An arginine on one β-strand of the target stands out at this site: the starting nanobody meets it with an aspartate, a methionine and a phenylalanine. The target is a putative chorismate pyruvate-lyase from Methylopumilus, possibly just one domain of it.

Target sequence: MSWLLSPPVQGNKLSWLMEEGSLTERLKKEFDDVKVEVVYEGAYLLDKSFYMREVFLKSNDSPKVFARTLVKKEDLQEVWSSLKNLGDQSLATILFNSPEIKKISVFYKELFLDDSIFAHINALSPIHQKSLWARRSSWEKQGTYLELLEIFL

Starting nanobody: QVQLQESGGGSVQAGGSLKLSCAASGRSLSDYDMGWFRQAPGQDREFVATILMNGMTAYADSVKGRFTISRDNAKNTGYLQMNSLKPEDTAVYYCAASDHFGDFTPESVNYWGQGTQVTVSS

Folding the sequences together gives this model.
Amino acid sequence: MSWLLSPPVQGNKLSWLMEEGSLTERLKKEFDDVKVEVVYEGAYLLDKSFYMREVFLKSNDSPKVFARTLVKKEDLQEVWSSLKNLGDQSLATILFNSPEIKKISVFYKELFLDDSIFAHINALSPIHQKSLWARRSSWEKQGTYLELLEIFL
Amino acid sequence: QVQLQESGGGSVQAGGSLKLSCAASGRSLSDYDMGWFRQAPGQDREFVATILMNGMTAYADSVKGRFTISRDNAKNTGYLQMNSLKPEDTAVYYCAASDHFGDFTPESVNYWGQGTQVTVSS
């Protein structure tokens, strides 16, 4: 199944997938004690050309969103350098507080256990659903790109 | 289902150049991350380069600065420009496509091409 321009879902699930603002701020409006837990940050093992950051957005220690951020390692030195100092702060603090950052595309996919990212997340935090919806967005700053994958738990 | 067909392979002397093409049919390549792997006799498939859906690229250290990956979504075709070729670049080159977001390993590749031979002689 390939990535879709529109998710074939309705109701509350669609509302979350189509959220154009900060997921962290939306979570804070609807849930208590929202925190970012960083589970991996560093060079991407496969090709070492990417910097990867993986987090859970949690409410009361219950995972609500898994997010993976990818940027080219060379872009981390200058254009996306704020990622290095983000710590346990939300990526939204970078993406939505800078007018020169633009979202240029968004795609959606339903994930199942045979998707490697589903299995990866399940090993980190057990998944109880049969499938999960993912959102993949591309963001641009000064001719460089950030890829963001968000998986709704 | 996507069918991938490589072309542009052949023999060249060290220091020469080749450009590989990967024509896709069945579905739009724009829905996939794509890349190239290579395999020398008796070796596992080795990552060479990838270009993500948004155009971000990455290269194996052994080819960085010499190889350039690109794609033309209007022609449904990916490319690998190979410059300053060395005898150790000799291999069968495979085009690959994946929809597993950034997980570009042989295990996560959805579609493989048939491969094209590149031979670099001293």
């Amino acid at each position: 199944m390939s990535w879709l321009l529109s998710p074939p879902v309705q109701g509350n699930k669609l509302s979350w997938l189509m959220e154009e603002g900060s997921l962290t701020e939306r979570l804070k409006k609807e849930f208590d004690d929202v925190k970012v837990e960083v589970v991996y940050e560093g060079a991407y093992l496969l090709d070492k050309s990417f910097y990867m950051r993986e987090v859970f957005l949690k409410s009361n220690d219950s995972p609500k969103v898994f997010a993976r951020t990818l940027v080219k390692k060379e872009d981390l030195q200058e254009v996306w350098s704020s990622l290095k100092n983000l710590g346990d702060q939300s990526l939204a603090t970078i993406l939505f507080n800078s007018p020169e950052i633009k979202k240029i595309s968004v795609f959606y996919k339903e994930l199942f256990l045979d998707d490697s990212i589903f299995a990866h997340i399940n090993a980190l935090s057990p998944i109880h659903q049969k499938s999960l919806w993912a959102r993949r967005s591309s963001w641009e700053k000064q001719g460089t790109y950030l890829e963001l994958l968000e998986i709704f738990l | 289902q996507v069918q991938l067909q490589e072309s542009g392979g052949g023999s060249v002397q060290a220091g020469g150049s080749l450009k590989l093409s990967c024509a896709a049919s069945g579905r739009s390549l724009s829905d996939y991350d794509m890349g190239w792997f290579r395999q020398a006799p008796g070796q596992d498939r080795e990552f060479v380069a990838t270009i993500l859906m948004n155009g971000m690229t990455a290269y194996a250290d052994s080819v960085k600065g010499r190889f350039t990956i690109s794609r033309d979504n209007a022609k449904n075709t990916g490319y690998l420009q190979m410059n300053s070729l060395k005898p150790e670049d000799t291999a069968v080159y495979y085009c690959a496509a994946s929809d597993h977001f950034g997980d570009f390993t042989p295990e996560s590749v959805n579609y493989w091409g048939q491969g094209t031979q590149v031979t670099v002689s001293s």

That arginine is Arg136. Numbering runs sequentially along each chain and follows no antibody scheme. All structures and effects here are computed from predicted interfaces, not measured. Every mutation is in the nanobody, and each variant is compared with its parent, the best design so far.

## Variant 1: Asp99 and Phe104

Asp99→Ser + Phe104→Arg changes CDR3. Asp99 forms a salt bridge with target Lys109 and backbone hydrogen bonds to target Trp3 and Lys109, while Phe104 grazes target Leu46. The variant ranks far worse, and no reliable complex is predicted. The pair shifts the loop toward positive charge, which may matter, but neither mutation can be singled out.

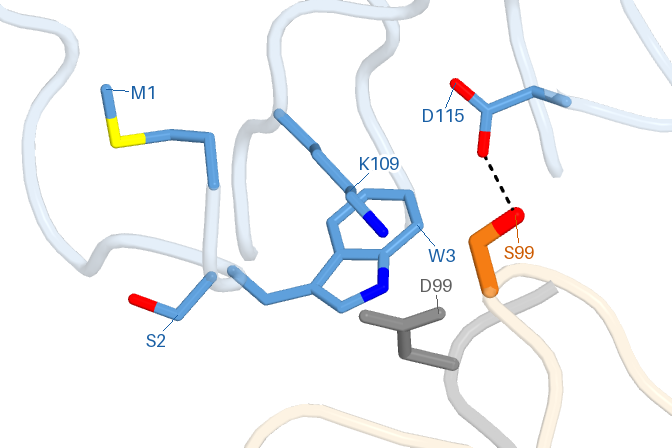
Asp99→Ser near target Trp3 and Lys109, with the old side chain gray, the new one orange and target residues blue. Here and below, any dashes link polar atoms that lie close in one sampled model; the text counts only contacts that most of the models share.

## Variant 2: Gly102 and Phe104

In Gly102→Ser + Phe104→Trp, the CDR3 glycine starts with a backbone hydrogen bond to target Tyr44, and the phenylalanine lies at the edge of target Leu46. Predicted binding is much weaker, with no dependable pose. Glycine permits backbone angles that serine disfavors, so the loop may need it, though the mutations are not separated.

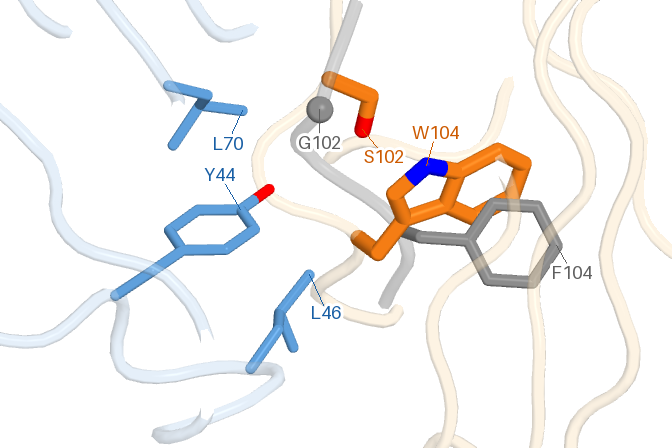
Gly102→Ser + Phe104→Trp beside target Tyr44, Leu46 and Leu70.

## Variant 3: Asn54

Asn54→Lys replaces a CDR2 amide that hydrogen bonds to target Ser138 and Glu147. It is predicted to weaken binding greatly, leaving the nanobody's placement uncertain. A lysine near a glutamate looks attractive, but this spot probably suits a short, neutral side chain.

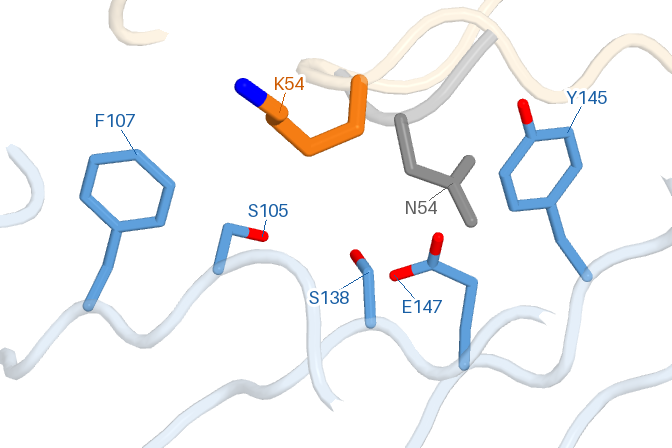
Asn54→Lys with target Ser138, Tyr145 and Glu147.

## Variant 4: Leu52 and Phe101

Leu52→Tyr + Phe101→Tyr alters CDR2 and CDR3. Leu52 rests on target Phe50, and Phe101 nestles among target Arg68, Leu70, Arg136, Glu147 and Leu149. The pair ranks far worse and yields no trustworthy complex. Crowding is plausible, especially where a ring replaces leucine, but the cause is not isolated.

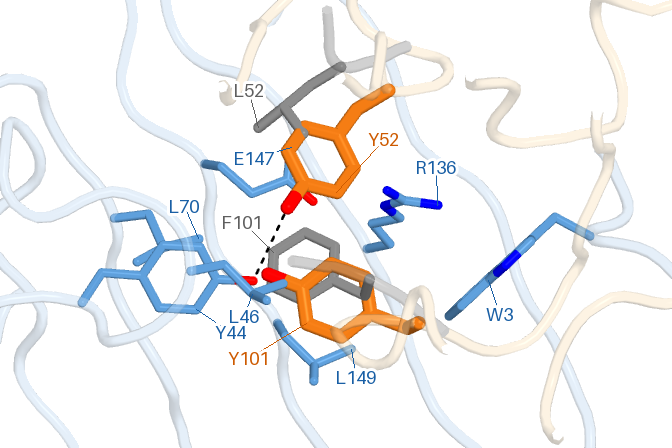
Leu52→Tyr + Phe101→Tyr near target Leu70, Arg136, Glu147 and Leu149.

## Variant 5: Arg27 and Phe104

Arg27→Asn + Phe104→Tyr changes a CDR1 residue that brushes target Ser2 and a CDR3 residue that brushes target Leu46. Predicted binding is about the same, and the parent stays. Asn27 makes no lasting contact, while Tyr104 reaches target Phe50. Both positions seem peripheral, unless their effects cancel.

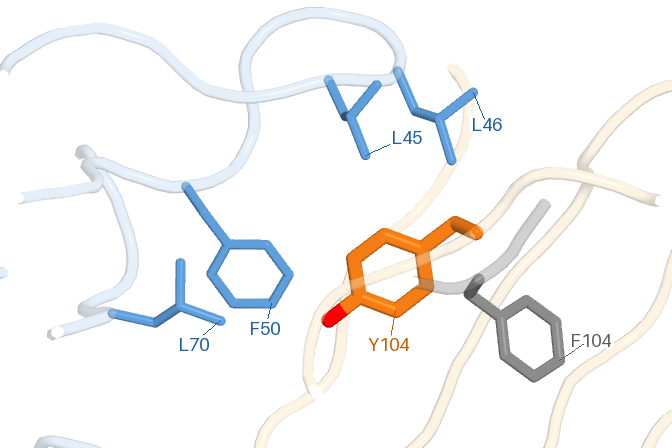
Phe104→Tyr with target Leu46, Phe50 and Leu70.

## Variant 6: Thr57

Thr57→Ala trims a CDR2 residue in slight contact with target Phe50 and Lys72. The variant is predicted to bind far better and becomes the parent.

Ala57 itself only skims target Asp47 and Phe50. Elsewhere, the nanobody's Asp31 and Tyr32 engage target Ser2, and its Tyr59 backbone hydrogen bonds to target Asp47, while Phe47, Leu52 and Asn54 give up some packing. Removing a β-branched side chain may let the nanobody settle differently.

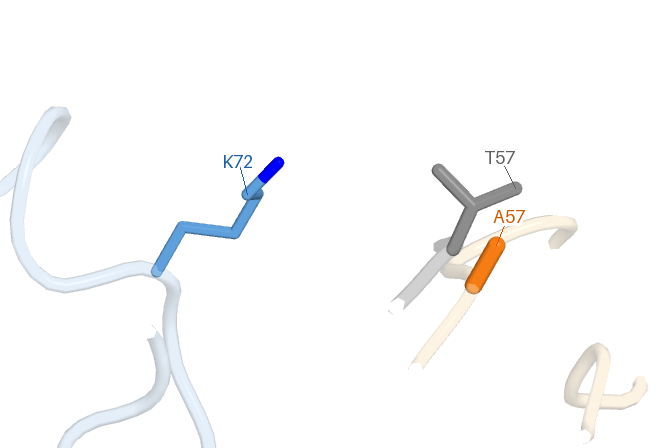
Thr57→Ala near target Lys72.

## Variant 7: Tyr59

Tyr59→Asn changes the CDR2 residue whose backbone now bonds to target Asp47. It ranks worse. That bond survives, but hydrogen bonds from the nanobody's Asp31 and Asp99 to target Ser2 disappear. The ring may help position the binder indirectly.

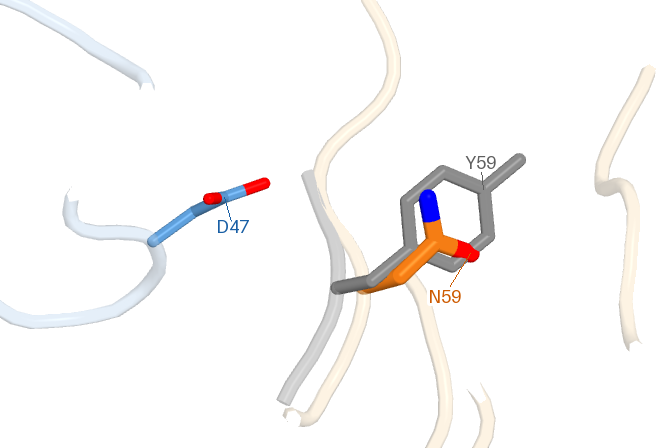
Tyr59→Asn beside target Asp47.

## Variant 8: Asn54

Asn54→Asp puts a charge on the side chain that bonds to target Ser138 and Glu147. Predicted binding is far weaker, and no convincing pose emerges. Aspartate keeps the shape but cannot donate a side-chain hydrogen bond, and likely repels Glu147. Both charges have now fared badly here.

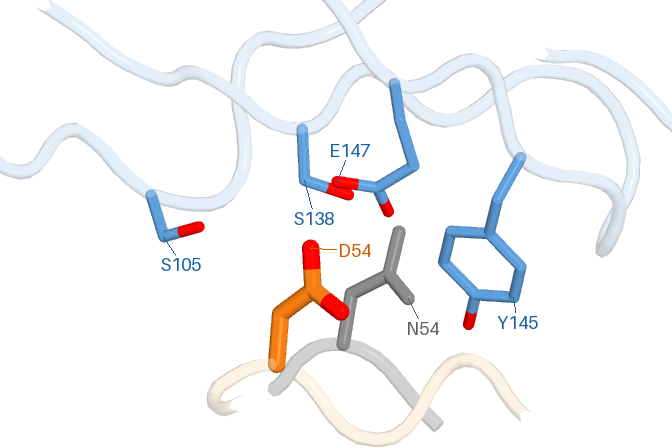
Asn54→Asp with target Ser138 and Glu147.

## Variant 9: Ala58

Ala58→Met lengthens a CDR2 side chain lying against target Asp47 and Phe50. This is predicted to strengthen binding, and it is carried forward. Methionine keeps those contacts and extends to target Tyr44, probably filling space between the aromatic rings that alanine leaves empty.

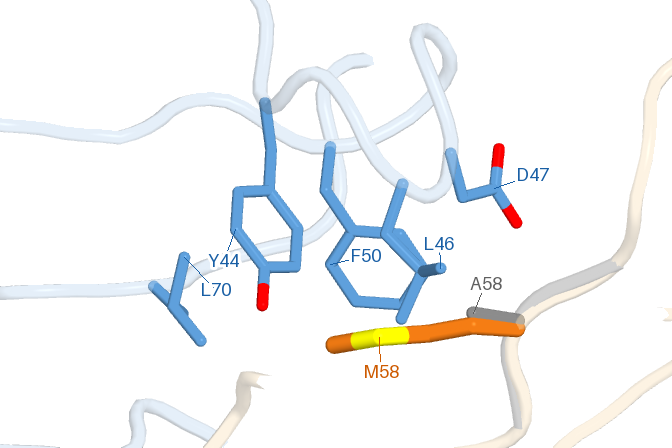
Ala58→Met among target Tyr44, Asp47 and Phe50.

## Variant 10: Asp33

Asp33→Phe replaces the CDR1 partner in the salt bridge with target Arg136. The design ranks far worse and cannot be placed reliably on the target. Lost charge pairing and added bulk could both contribute.

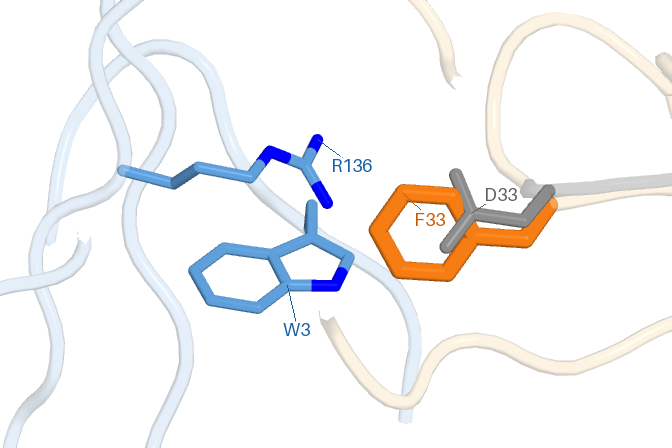
Asp33→Phe near target Trp3 and Arg136.

## Variant 11: Phe101

Phe101→Glu removes the CDR3 ring from a pocket lined by target Trp3, Arg68, Leu70, Arg136, Glu147 and Leu149. The variant is predicted to bind worse. Glu101 gains a salt bridge with Arg136 and a backbone hydrogen bond to target Ser116, but sits near the like-charged Glu147 and keeps only the Leu149 packing. Filling this pocket seems to matter more than pairing with its arginine.

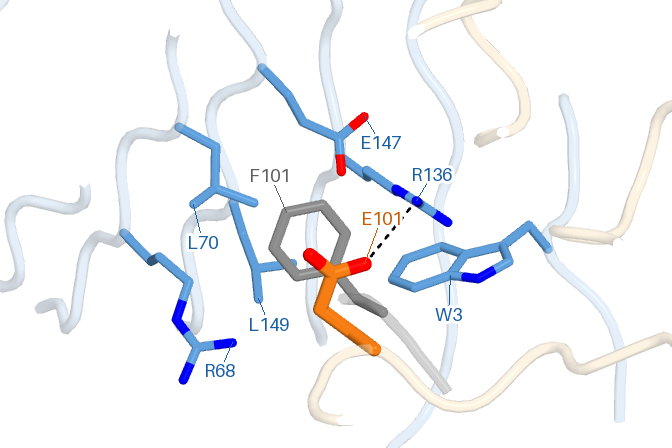
Phe101→Glu among target Arg68, Arg136, Glu147 and Leu149.

## Variant 12: Met56

Met56→Tyr puts a ring in place of a CDR2 side chain touching target Phe50, Tyr145 and Glu147. Predicted binding is weaker. Tyr56 reaches target Val71 and Lys72 and hydrogen bonds to the Tyr145 backbone, so its own contacts do not explain the loss. The rigid ring may nudge the nanobody's Asn54, whose packing shifts from target Ser138 to Glu147.

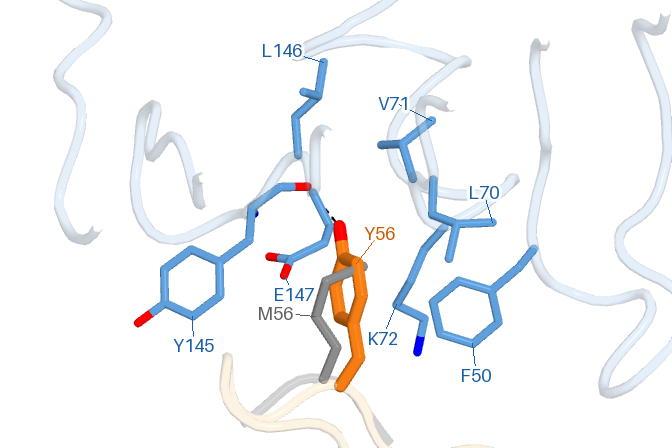
Met56→Tyr with target Phe50, Val71, Lys72 and Tyr145.

## Variant 13: His100

His100→Tyr enlarges a CDR3 residue that touches and hydrogen bonds to target Asp115. It ranks far worse. Tyr100 loses Asp115 and merely grazes target Trp3, and the nanobody's Asp103 no longer rests against target Ser116. The larger ring probably fits poorly against this polar stretch.

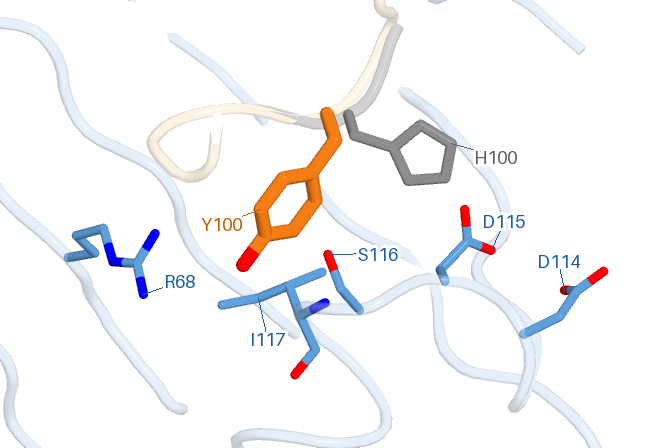
His100→Tyr near target Asp115, Ser116 and Ile117.

## Variant 14: Tyr32

Tyr32→Asp changes a CDR1 ring that leans on target Ser2. The mutation is predicted to weaken binding. Asp32 hardly reaches the serine, and neighboring Asp31 loses its hydrogen bond to it. The ring may steady CDR1 against the target's N-terminus.

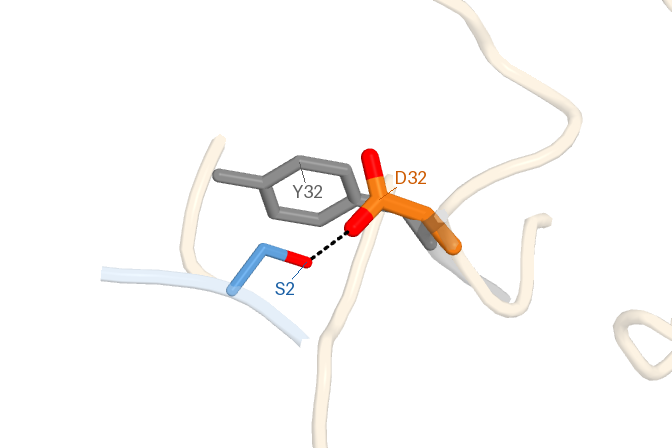
Tyr32→Asp beside target Ser2.

## Variant 15: His100 and Phe101

His100→Asp + Phe101→Tyr alters both the residue bonded to target Asp115 and the ring in the pocket beside target Arg136. The pair is predicted to bind better and becomes the parent.

Asp100 hydrogen bonds to the side chain and backbone of target Ser116, despite lying near the like-charged Asp115. Tyr101 trades target Leu70 and Glu147 for Ile117. Elsewhere, the nanobody's Asp99 is no longer close to Asp115, and Asn54 loses its bond to Glu147. Neither mutation can take sole credit, but tyrosine is tolerated at 101 here, which casts suspicion on Leu52→Tyr in variant 4.

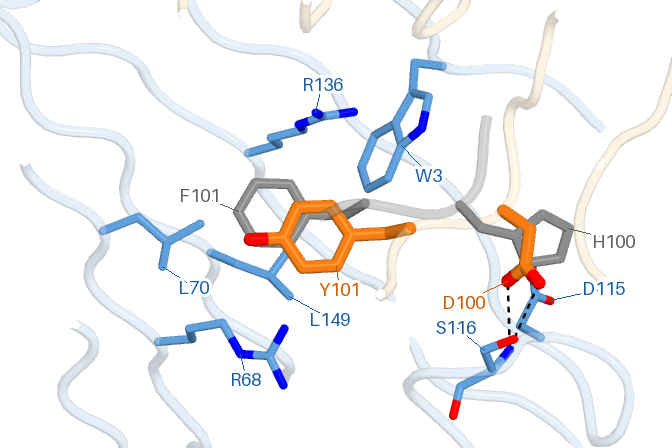
His100→Asp + Phe101→Tyr with target Arg68, Asp115, Ser116 and Arg136.

## Variant 16: Asp99

Asp99→Ala removes the carboxylate paired with target Lys109, from a residue that also touches target Ser2 and Trp3. Predicted binding is essentially unchanged, so the parent is kept. Ala99 retains the Ser2 contact and the backbone bonds to Trp3 and Lys109. The salt bridge appears dispensable in this parent, hinting that its loss alone does not explain variant 1.

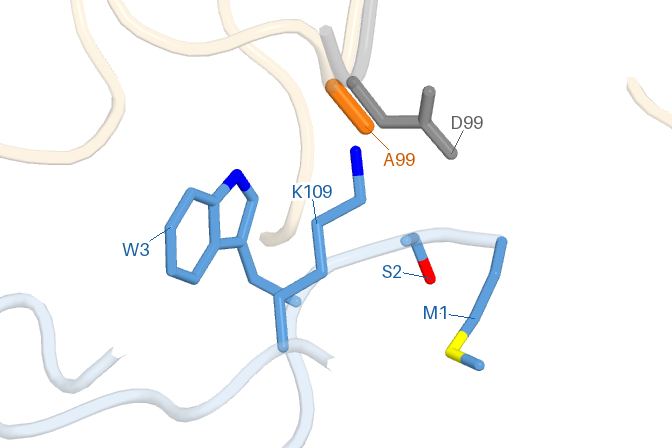
Asp99→Ala with target Ser2, Trp3 and Lys109.

## Variant 17: Met58 and Tyr59

In Met58→Asn + Tyr59→Val, the methionine starts against target Tyr44, Asp47 and Phe50, and the tyrosine's backbone is bonded to Asp47. The combination ranks worse. Asn58 hydrogen bonds to target Asp47 and Ser49 but loses Tyr44, and Val59 has no persistent contact. The new polar bonds apparently do not repay these losses, and either mutation could be responsible.

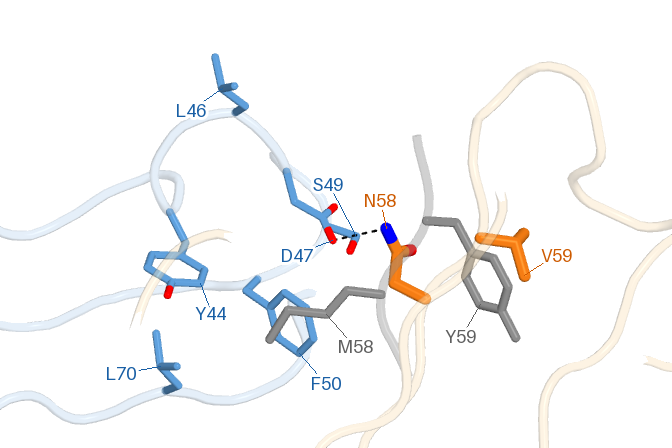
Met58→Asn + Tyr59→Val near target Tyr44, Asp47, Ser49 and Phe50.

## Variant 18: Tyr59 and Phe104

Tyr59→His + Phe104→Trp swaps rings at the residue bonded to target Asp47 and the one skimming target Leu46. The variant ranks about level with the parent and is not adopted. His59 keeps the backbone bond, and Trp104 sits more fully against Leu46. Since tryptophan is tolerated here, Gly102→Ser becomes the likelier cause of the drop in variant 2.

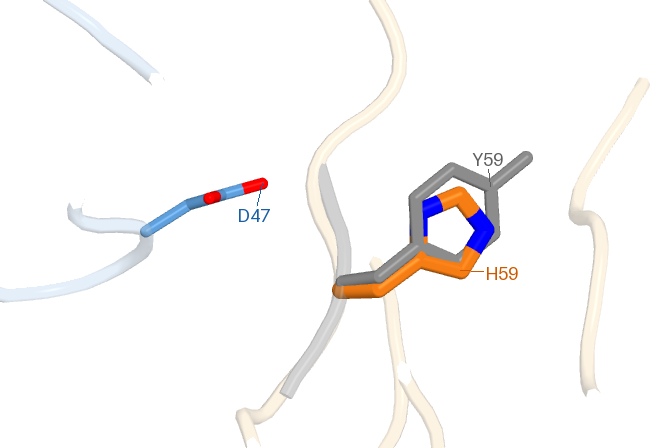
Tyr59→His beside target Asp47.

## What the target wants

The best design overall is variant 15, carrying Thr57→Ala + Ala58→Met + His100→Asp + Phe101→Tyr. It ranks far better than the start, and its interface is confidently predicted.

Final nanobody: QVQLQESGGGSVQAGGSLKLSCAASGRSLSDYDMGWFRQAPGQDREFVATILMNGMAMYADSVKGRFTISRDNAKNTGYLQMNSLKPEDTAVYYCAASDDYGDFTPESVNYWGQGTQVTVSS

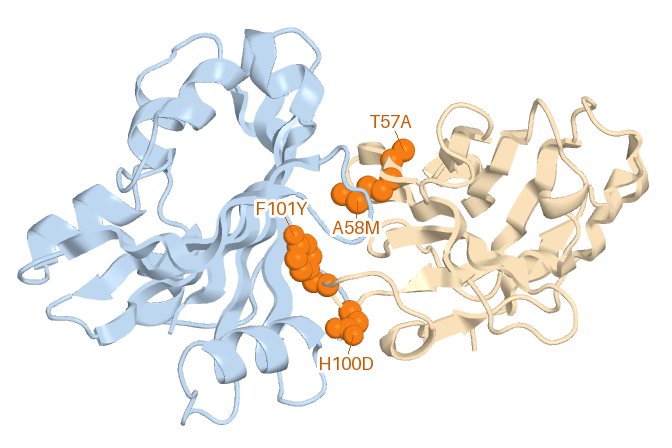
The final complex, with the target pale blue, the nanobody pale orange and side chains that differ from the start as orange spheres.

Around target Arg136, the predictions favor an aspartate at binder position 33 and an aromatic ring at 101 filling the adjacent pocket. They favor neutral asparagine at 54 against target Ser138, and aspartate at 100 against target Ser116, though that aspartate is tested only with Tyr101.

Near target Tyr44, Phe50 and Tyr145, they favor flexible methionines at binder positions 56 and 58, with a small alanine between them. Rings at 32 and 59 seem to support contacts with target Ser2 and Asp47. Position 99 appears to work mainly through its backbone, and 104 accepts several aromatics.

The changes to avoid are a charge at 54, glutamate at 101, phenylalanine at 33 and tyrosine at 56 or 100. On weaker evidence from paired mutations, the predictions also argue against bulk at 52, arginine at 104 and replacing Gly102.